Side-chain swaps in an antibody against SMU_1296

The target is the GST C-terminal domain of the uncharacterized GST-like protein SMU_1296 from Streptococcus mutans serotype c.

Target sequence: DWAQRTEVLNWLFWQMGAAPFVGGGFGHFFSYAPEKLEYPINRFTMETKRQLDLLNKELANKPYIAGEDYTIADIAIWSWYGRLAQDALYEGAYKFLALGTYQHLLDWTERIAQRPAVKRALEVDYKAIK

Starting antibody Fv, numbered sequentially along each chain: VH: QVQLQESGPGLVKPSETLSLTCTVSGFSLSSALLHWVRQAPGKGLEWLGVIDGYGDYIYNTPFTSRLTISVDTSKNQFSLKLSSVTAADTAVYYCARVETAALDHWGQGTLVTVSS VL: EIVLTQSPDFQSVTPKEKVTITCRASQSYGKKLHWYQQKPDQSPKLLIKHASTLESGIPSRFSGSGSGTDFTLTINSLEAEDAATYYCQQNSKESITFGQGTKLEIK

In silico complex, binder last:
Amino acid sequence: DWAQRTEVLNWLFWQMGAAPFVGGGFGHFFSYAPEKLEYPINRFTMETKRQLDLLNKELANKPYIAGEDYTIADIAIWSWYGRLAQDALYEGAYKFLALGTYQHLLDWTERIAQRPAVKRALEVDYKAIK
Amino acid sequence: QVQLQESGPGLVKPSETLSLTCTVSGFSLSSALLHWVRQAPGKGLEWLGVIDGYGDYIYNTPFTSRLTISVDTSKNQFSLKLSSVTAADTAVYYCARVETAALDHWGQGTLVTVSS
Amino acid sequence: EIVLTQSPDFQSVTPKEKVTITCRASQSYGKKLHWYQQKPDQSPKLLIKHASTLESGIPSRFSGSGSGTDFTLTINSLEAEDAATYYCQQNSKESITFGQGTKLEIK
Repeated sequence: DWAQRTEVLNWLFWQMGAAPFVGGGFGHFFSYAPEKLEYPINRFTMETKRQLDLLNKELANKPYIAGEDYTIADIAIWSWYGRLAQDALYEGAYKFLALGTYQHLLDWTERIAQRPAVKRALEVDYKAIK
Repeated sequence: QVQLQESGPGLVKPSETLSLTCTVSGFSLSSALLHWVRQAPGKGLEWLGVIDGYGDYIYNTPFTSRLTISVDTSKNQFSLKLSSVTAADTAVYYCARVETAALDHWGQGTLVTVSS
Repeated sequence: EIVLTQSPDFQSVTPKEKVTITCRASQSYGKKLHWYQQKPDQSPKLLIKHASTLESGIPSRFSGSGSGTDFTLTINSLEAEDAATYYCQQNSKESITFGQGTKLEIK
């Protein structure tokens, strides 16, 4: 129980430090910067792919990021990395980052996407945007 | 070893409530989803709804007014109630698990007949 | 809502023949299509997930292909025990949907 709590907290801390390089870094320069700057895009691509590789390797042997149970760590990480894997954050990013090569991450993404609460949350966002 | 087993009355009168239980073992309720699927005699498979181990659910649209799916994690049991039944609700009822994407384990099914 | 249409509805087949069953989806959800086998008086059994990935314990004579809206289940050398009804199934954002089924019988 304490070991499980520590594992969840470790992943939450990881996500807090890692996600800004995806959103504020990669996403900004790839999708939103007024000018496409090759060096920043390449730098943040490499960091993003390092993070994707880490997640993919961790998920090879467990159904959720902190182990057998769906936890708040999955929710936090999925909001960025799961949505990125669904090609739902930045136009063209799925192909650009070769997300299809991270099979364990894709499986994890699909597992969570099928959960009722996640489907309801995504349905509400879809209807509101229309 | 993953096991799912449906149980409940085999005969239900019209206008009453059909009530079934699925008892599960061999997997974590927090890691998987439990689906209910039925099959009328000689017909195809019809999805009813899904629930997770935390009690969050989605029902297939035609059943939203009559269907209740719930979970009791202390007993490793999922329940289905379908109110106001008619002869059209006569079917074999299955519970089945999804861990990643597909219904990878199914119970053996239980026939429920709706008859006066 | 996704509608899955299987073809044929019924086929009488000879052992050792190659058999092909198709499933057409009304909307594309990539390769998120699964195949099940149901023998008489038995529960369905998962054969293939994600269009082409064989479930553990399923004989290699079964294979699946397709993406988008057109999917195929193939039995390369039919055995008598393969007489069953086959269903495709796809997940949508709100639900899951089954095809109407394809029944294979031995001649």

Every structure and every effect on binding described here is a computer prediction, not a measurement.

The first variant swaps heavy Glu99 to Tyr in CDR-H3, where the glutamate makes a backbone hydrogen bond to target Arg111. The result is a predicted gain, and this becomes the best design so far. Tyr99 rests against target Pro63, while heavy Leu33 picks up target Pro116 and heavy Thr100 loses a backbone hydrogen bond to target Gln114. An aromatic ring is a good partner for proline, which may explain the benefit.

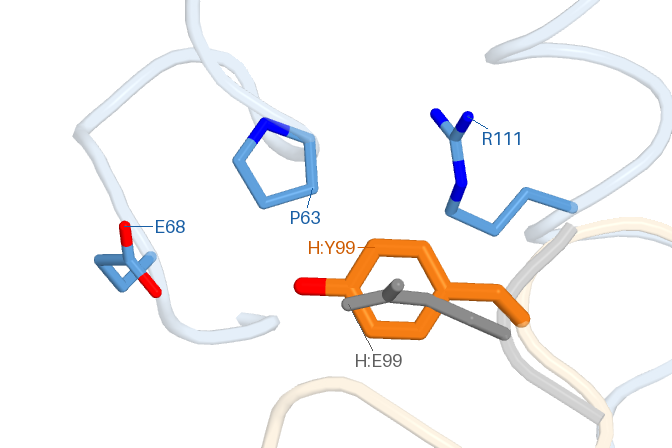
Heavy Glu99 to Tyr beside target Pro63, Glu68 and Arg111, with the old side chain gray, the new one orange and target residues blue. Throughout, dashed lines are the polar contacts of just the one model drawn; a bond that most other predictions lack is treated as absent in the text.

Next door, heavy Thr100 to Tyr replaces a residue that touches target Glu110 and hydrogen bonds to target Arg111. This variant underperforms badly in silico. It cannot be placed reliably on the target, so its contacts are unknown. Possibly the ring is too large for a spot that suits a short polar side chain.

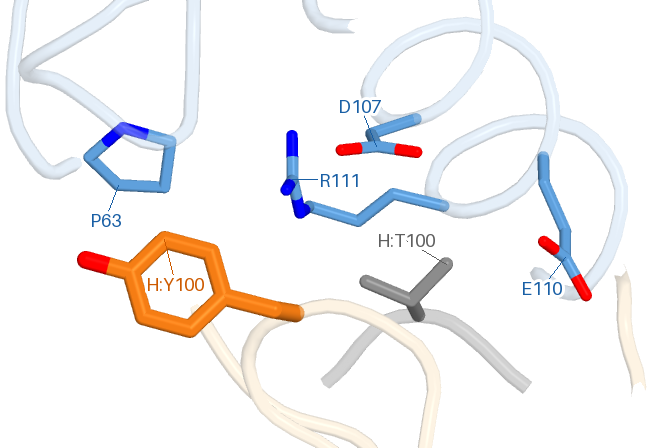
Heavy Thr100 to Tyr with target Pro63, Asp107, Glu110 and Arg111.

Heavy Leu33 to Tyr, in CDR-H1, comes paired with heavy Tyr99 to Asp. The leucine lies against target Gln114, Arg115 and Pro116, and the old tyrosine against target Pro63. The predicted loss is large. Tyr33 keeps the leucine's partners and hydrogen bonds to the backbone of target Arg111, while Asp99 forms a salt bridge with that arginine. These contacts look favorable and do not explain the result, although rearranged hydrogen bonds elsewhere in CDR-H1 hint that the loop is displaced.

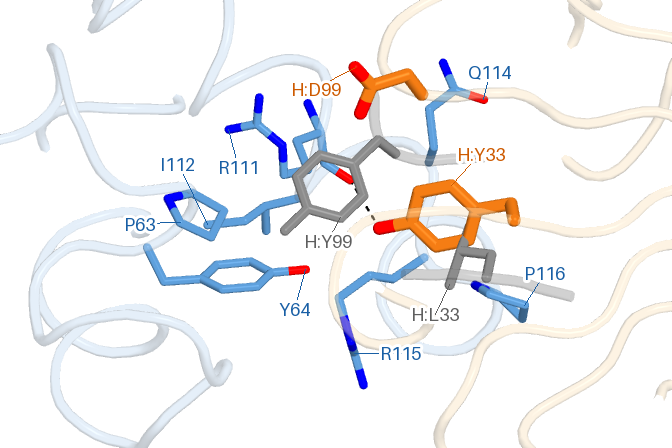
Heavy Leu33 to Tyr and heavy Tyr99 to Asp among target Pro63, Arg111, Gln114, Arg115 and Pro116.

Another variant combines heavy Val50 to Trp in CDR-H2 with light His50 to Ala in CDR-L2. The valine only grazes target Pro116, whereas the histidine sits against target Glu110 and hydrogen bonds to it. The pair is predicted to be severely damaging, and no dependable model of the complex emerges. Tryptophan may crowd the interface and alanine cannot supply the histidine's hydrogen bond, so either could be responsible.

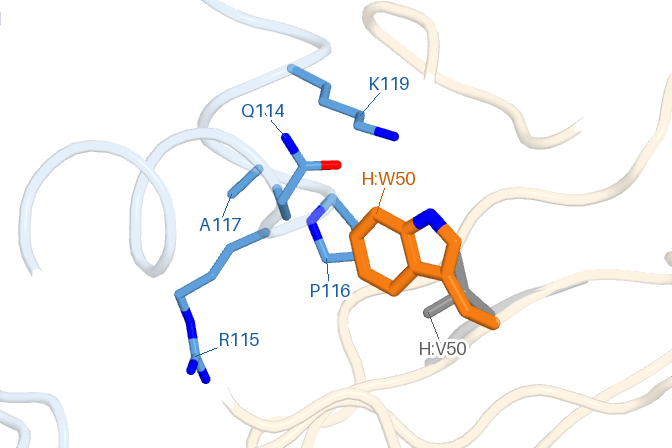
Heavy Val50 to Trp, overlaid on the earlier design's pose, near target Gln114, Arg115, Pro116, Ala117 and Lys119.

Heavy Val50 to Asn and heavy Asp52 to Thr alter that same glancing contact with target Pro116, along with the aspartate's salt bridge to target Arg115. Together they bring a large predicted loss and leave the antibody's placement uncertain. Removing the charge opposite the arginine is a plausible cause, though the polar asparagine may also contribute.

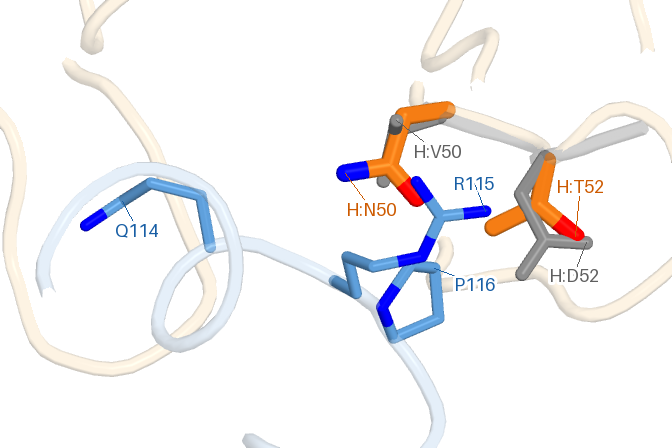
Heavy Asp52 to Thr and heavy Val50 to Asn, overlaid on the earlier design's pose, with target Gln114, Arg115 and Pro116.

Heavy Tyr99 to Leu is tried with light Lys32 to Val in CDR-L1. The tyrosine leans on target Pro63, and the lysine just brushes target Glu110. In silico, the variant underperforms the best design so far by a wide margin. Leu99 makes a backbone hydrogen bond to target Arg111 but leaves the proline, Val32 settles against target Glu110, and heavy Ser28 and Ser30 lose contacts with target Asp69. The cost could lie in giving up the ring, the positive charge near a glutamate, or both.

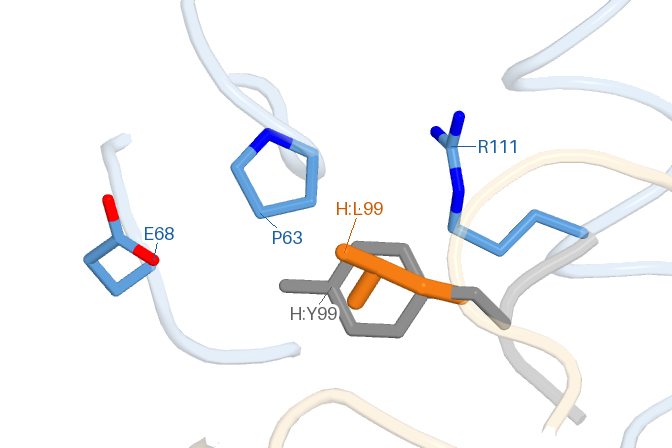
Heavy Tyr99 to Leu with target Pro63, Glu68 and Arg111.

Heavy Leu103 to Phe changes a CDR-H3 residue with no consistent target contact, while light Asn91 to Asp changes a CDR-L3 residue that hydrogen bonds to target Gln114. The combination is predicted to be tolerated, with no real change, and is not carried forward. Phe103 still finds no partner, Asp91 only skims the glutamine, and heavy Tyr99 gains contact with target Arg111. The asparagine's hydrogen bond appears dispensable here.

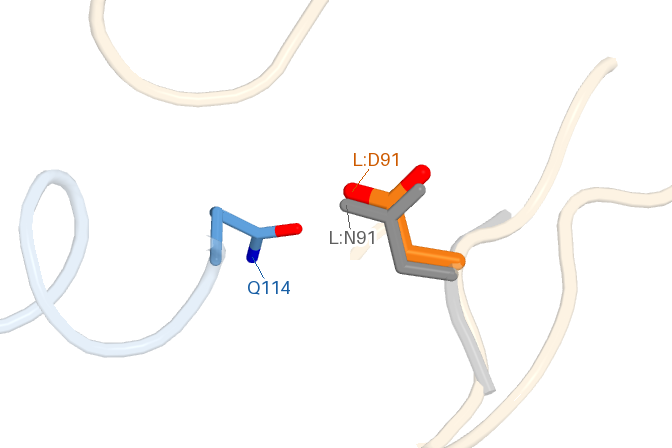
Light Asn91 to Asp beside target Gln114.

In CDR-H2, heavy Tyr54 to Asp replaces a residue that hydrogen bonds to the backbone of target Tyr70. The outcome is a predicted loss. Asp54 forms a salt bridge with target Arg115, but heavy Ser30 eases away from target Asp69, heavy Leu33 leaves target Pro116, and light Asn91 loses its bond to target Gln114. Since heavy Asp52 already pairs with that arginine, another acid may add too little to cover what is given up.

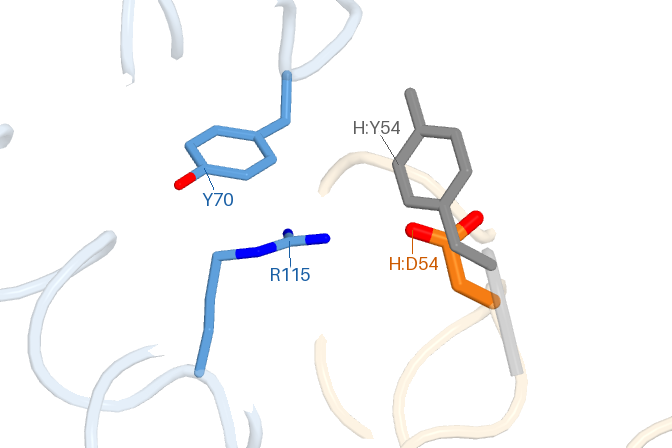
Heavy Tyr54 to Asp with target Tyr70 and Arg115.

Further along the loop, heavy Ile58 to Glu alters a side chain nestled against target Pro116 and Lys119. This swap is predicted to be damaging. The glutamate hardly reaches the proline and makes no salt bridge with the lysine. The position seems to need a nonpolar surface against the proline ring and the lysine's carbon chain, despite the positive charge nearby.

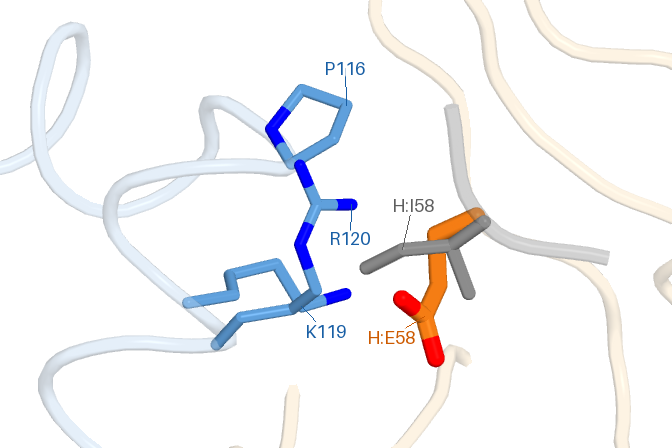
Heavy Ile58 to Glu near target Pro116, Lys119 and Arg120.

Heavy Asp56 to Asn and heavy Tyr99 to Phe come together. The aspartate, in CDR-H2, forms a salt bridge with target Arg120, and the tyrosine contacts target Pro63. A steep predicted loss follows, with no trustworthy arrangement of the complex. Phenylalanine keeps the ring, which casts suspicion on the missing charge, but a role for the tyrosine hydroxyl cannot be excluded.

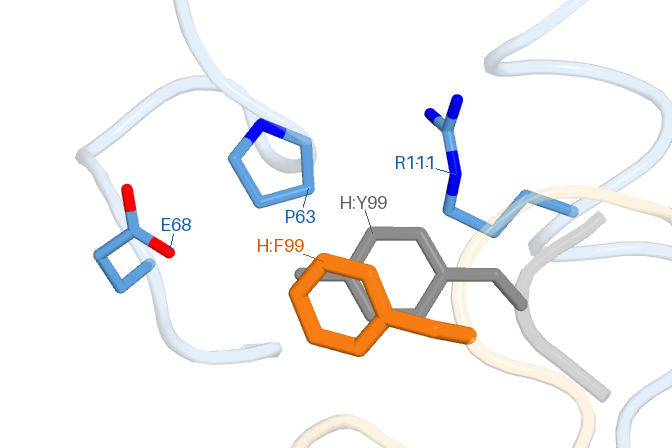
Heavy Tyr99 to Phe with target Pro63, Glu68 and Arg111.

Heavy Tyr54 to Asp returns alongside light Ile96 to Glu in CDR-L3. The tyrosine bonds to the backbone of target Tyr70, while the isoleucine has no lasting target contact. This variant outperforms the best design so far in silico, and both swaps are carried forward with heavy Tyr99. Asp54 again pairs with target Arg115, and Glu96 makes a salt bridge to target Lys119. CDR-H1 also adjusts, with heavy Ser30 bonding to target Tyr64 and Glu68 and heavy Ser31 meeting target Pro63. Because Asp54 alone is a predicted loss on the same background, Glu96 makes the difference, probably through its new charge pair. Whether Asp54 helps in its company is untested.

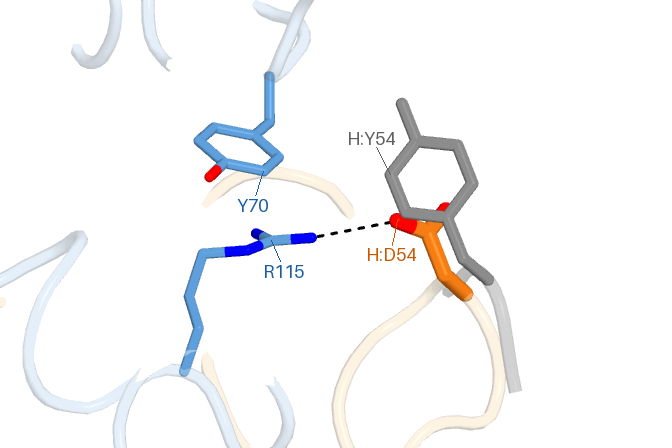
Heavy Tyr54 to Asp in the paired variant, with target Tyr70 and Arg115.

Light Ser95 to Leu changes a neighboring CDR-L3 residue that does not regularly meet the target. The variant performs about the same in silico and is set aside. Leucine finds no partner either, suggesting that this side chain lies outside the interface. Heavy Thr100 loses touch with target Glu110, and light Glu94 with target Arg120, at no evident cost.

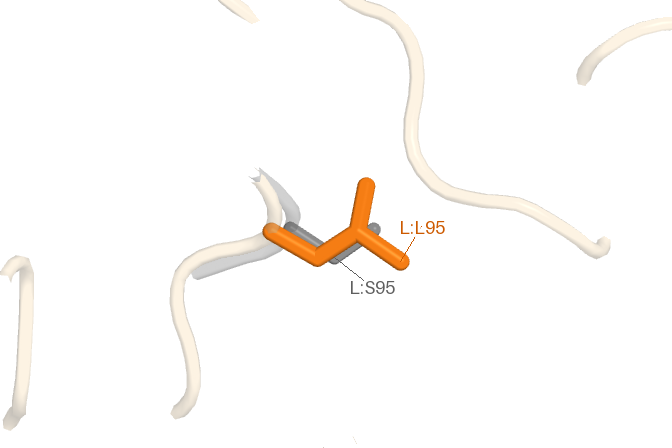
Light Ser95 to Leu, with no target residue near enough to draw.

Heavy Ser31 to Ala removes a hydroxyl from a residue lying against target Pro63. The swap is predicted to be neutral, and serine stays. Alanine makes the same contact, so the hydroxyl probably contributes little.

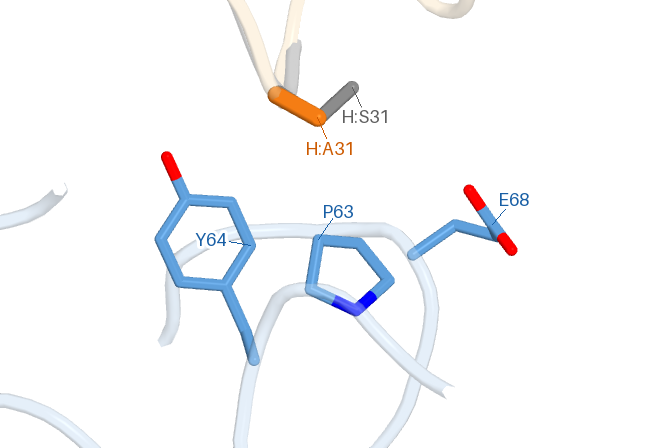
Heavy Ser31 to Ala near target Pro63, Tyr64 and Glu68.

Heavy Leu33 to Ala is paired with heavy Asp56 to Asn. In the best design so far, the leucine covers target Gln114 and Arg115, and the aspartate touches target Pro116. The variant underperforms sharply in silico. Ala33 only grazes that proline, Asn56 shifts to target Ala117, and heavy Thr100 and Ala101 both lose target Glu110. Alanine likely leaves a gap, but both variants containing Asn56 show large predicted losses, so neither swap can take all the blame.

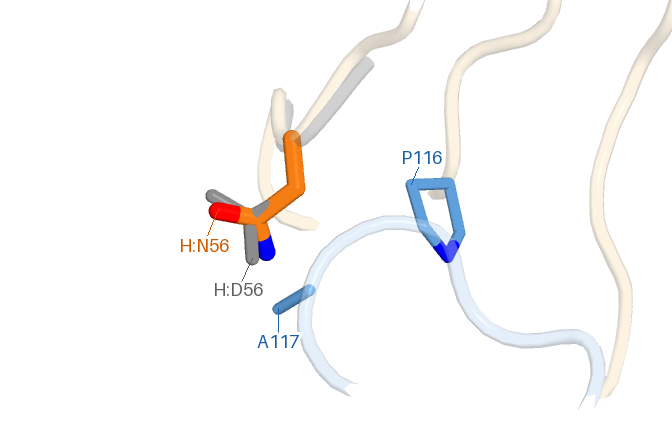
Heavy Asp56 to Asn beside target Pro116 and Ala117.

Within CDR-H2, heavy Asp52 to Tyr accompanies heavy Tyr57 to Val. The aspartate pairs with target Arg115 and touches target Pro116, while the old tyrosine makes a backbone hydrogen bond to target Arg120. These swaps are predicted to be highly damaging, and the complex is too uncertain to read contacts from. Valine could in principle keep a backbone bond, so trading a small acid for a bulky ring is the likelier cause.

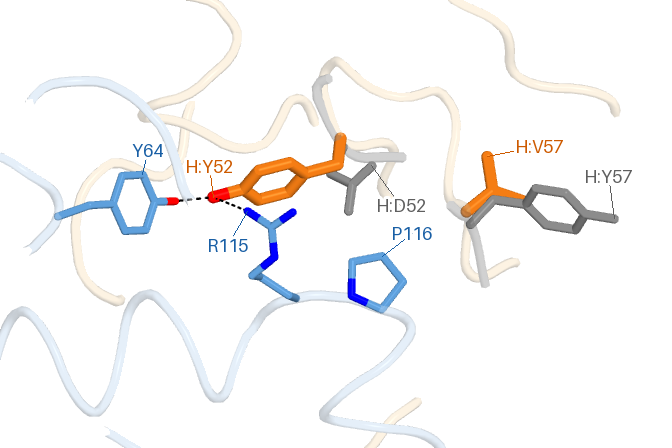
Heavy Asp52 to Tyr and heavy Tyr57 to Val with target Tyr64, Arg115 and Pro116.

Heavy Leu34 to Gly in CDR-H1 comes with light Glu94 to Leu in CDR-L3. The old leucine has no stable target contact, and the glutamate lies against target Arg120 and Glu123. The pair is predicted to be advantageous, and both swaps are kept. Gly34 stays clear of the target, while Leu94 spreads across target Lys119, Arg120 and Glu123. Salt bridges form from heavy Asp56 to target Arg120 and from light Lys32 to target Glu110, although heavy Ser30 loses its bonds to target Tyr64 and Glu68. Leu94 plausibly relieves repulsion between glutamates and adds nonpolar contact, but the glycine might also help by letting its loop adjust.

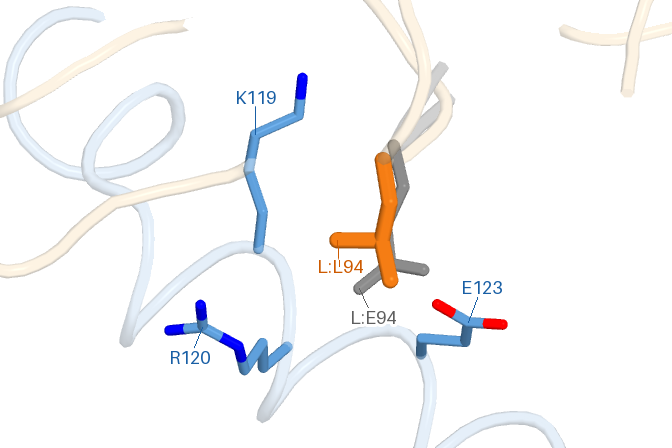
Light Glu94 to Leu with target Lys119, Arg120 and Glu123.

This last variant is the best overall and far outperforms the start in silico. It carries heavy Gly34, Asp54 and Tyr99 with light Leu94 and Glu96.

Final sequence: VH: QVQLQESGPGLVKPSETLSLTCTVSGFSLSSALGHWVRQAPGKGLEWLGVIDGDGDYIYNTPFTSRLTISVDTSKNQFSLKLSSVTAADTAVYYCARVYTAALDHWGQGTLVTVSS VL: EIVLTQSPDFQSVTPKEKVTITCRASQSYGKKLHWYQQKPDQSPKLLIKHASTLESGIPSRFSGSGSGTDFTLTINSLEAEDAATYYCQQNSKLSETFGQGTKLEIK

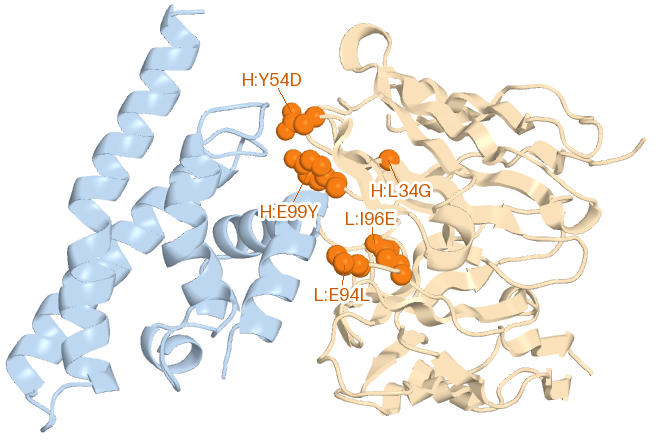
The whole final complex, with the target pale blue, the antibody pale orange and side chains that differ from the start as orange spheres.

Against this target, the predictions favor acids facing its basic residues: heavy Asp52 at target Arg115, heavy Asp56 at target Arg120 and light Glu96 at target Lys119. Heavy Asp54 joins this group but is a predicted loss on its own. Among the charges they favor medium nonpolar side chains, with heavy Leu33 against target Gln114 and Arg115, heavy Ile58 against target Pro116 and Lys119, and light Leu94 beside target Glu123. In CDR-H3 they prefer tyrosine at heavy 99, against target Pro63, and a compact threonine at heavy 100, bonding to target Arg111. Light Lys32 and His50 supply partners for target Glu110.

Heavy 31 and 103 and light 91 and 95 appear to allow some latitude. The clearest things to avoid are a bulky ring at heavy 100 and an acid at heavy 58. With less certainty, since the swaps come in pairs, the predictions also argue against neutralizing heavy Asp52 or Asp56, greatly resizing heavy Leu33, putting a large or polar residue at heavy 50, or leaving an acid at light 94.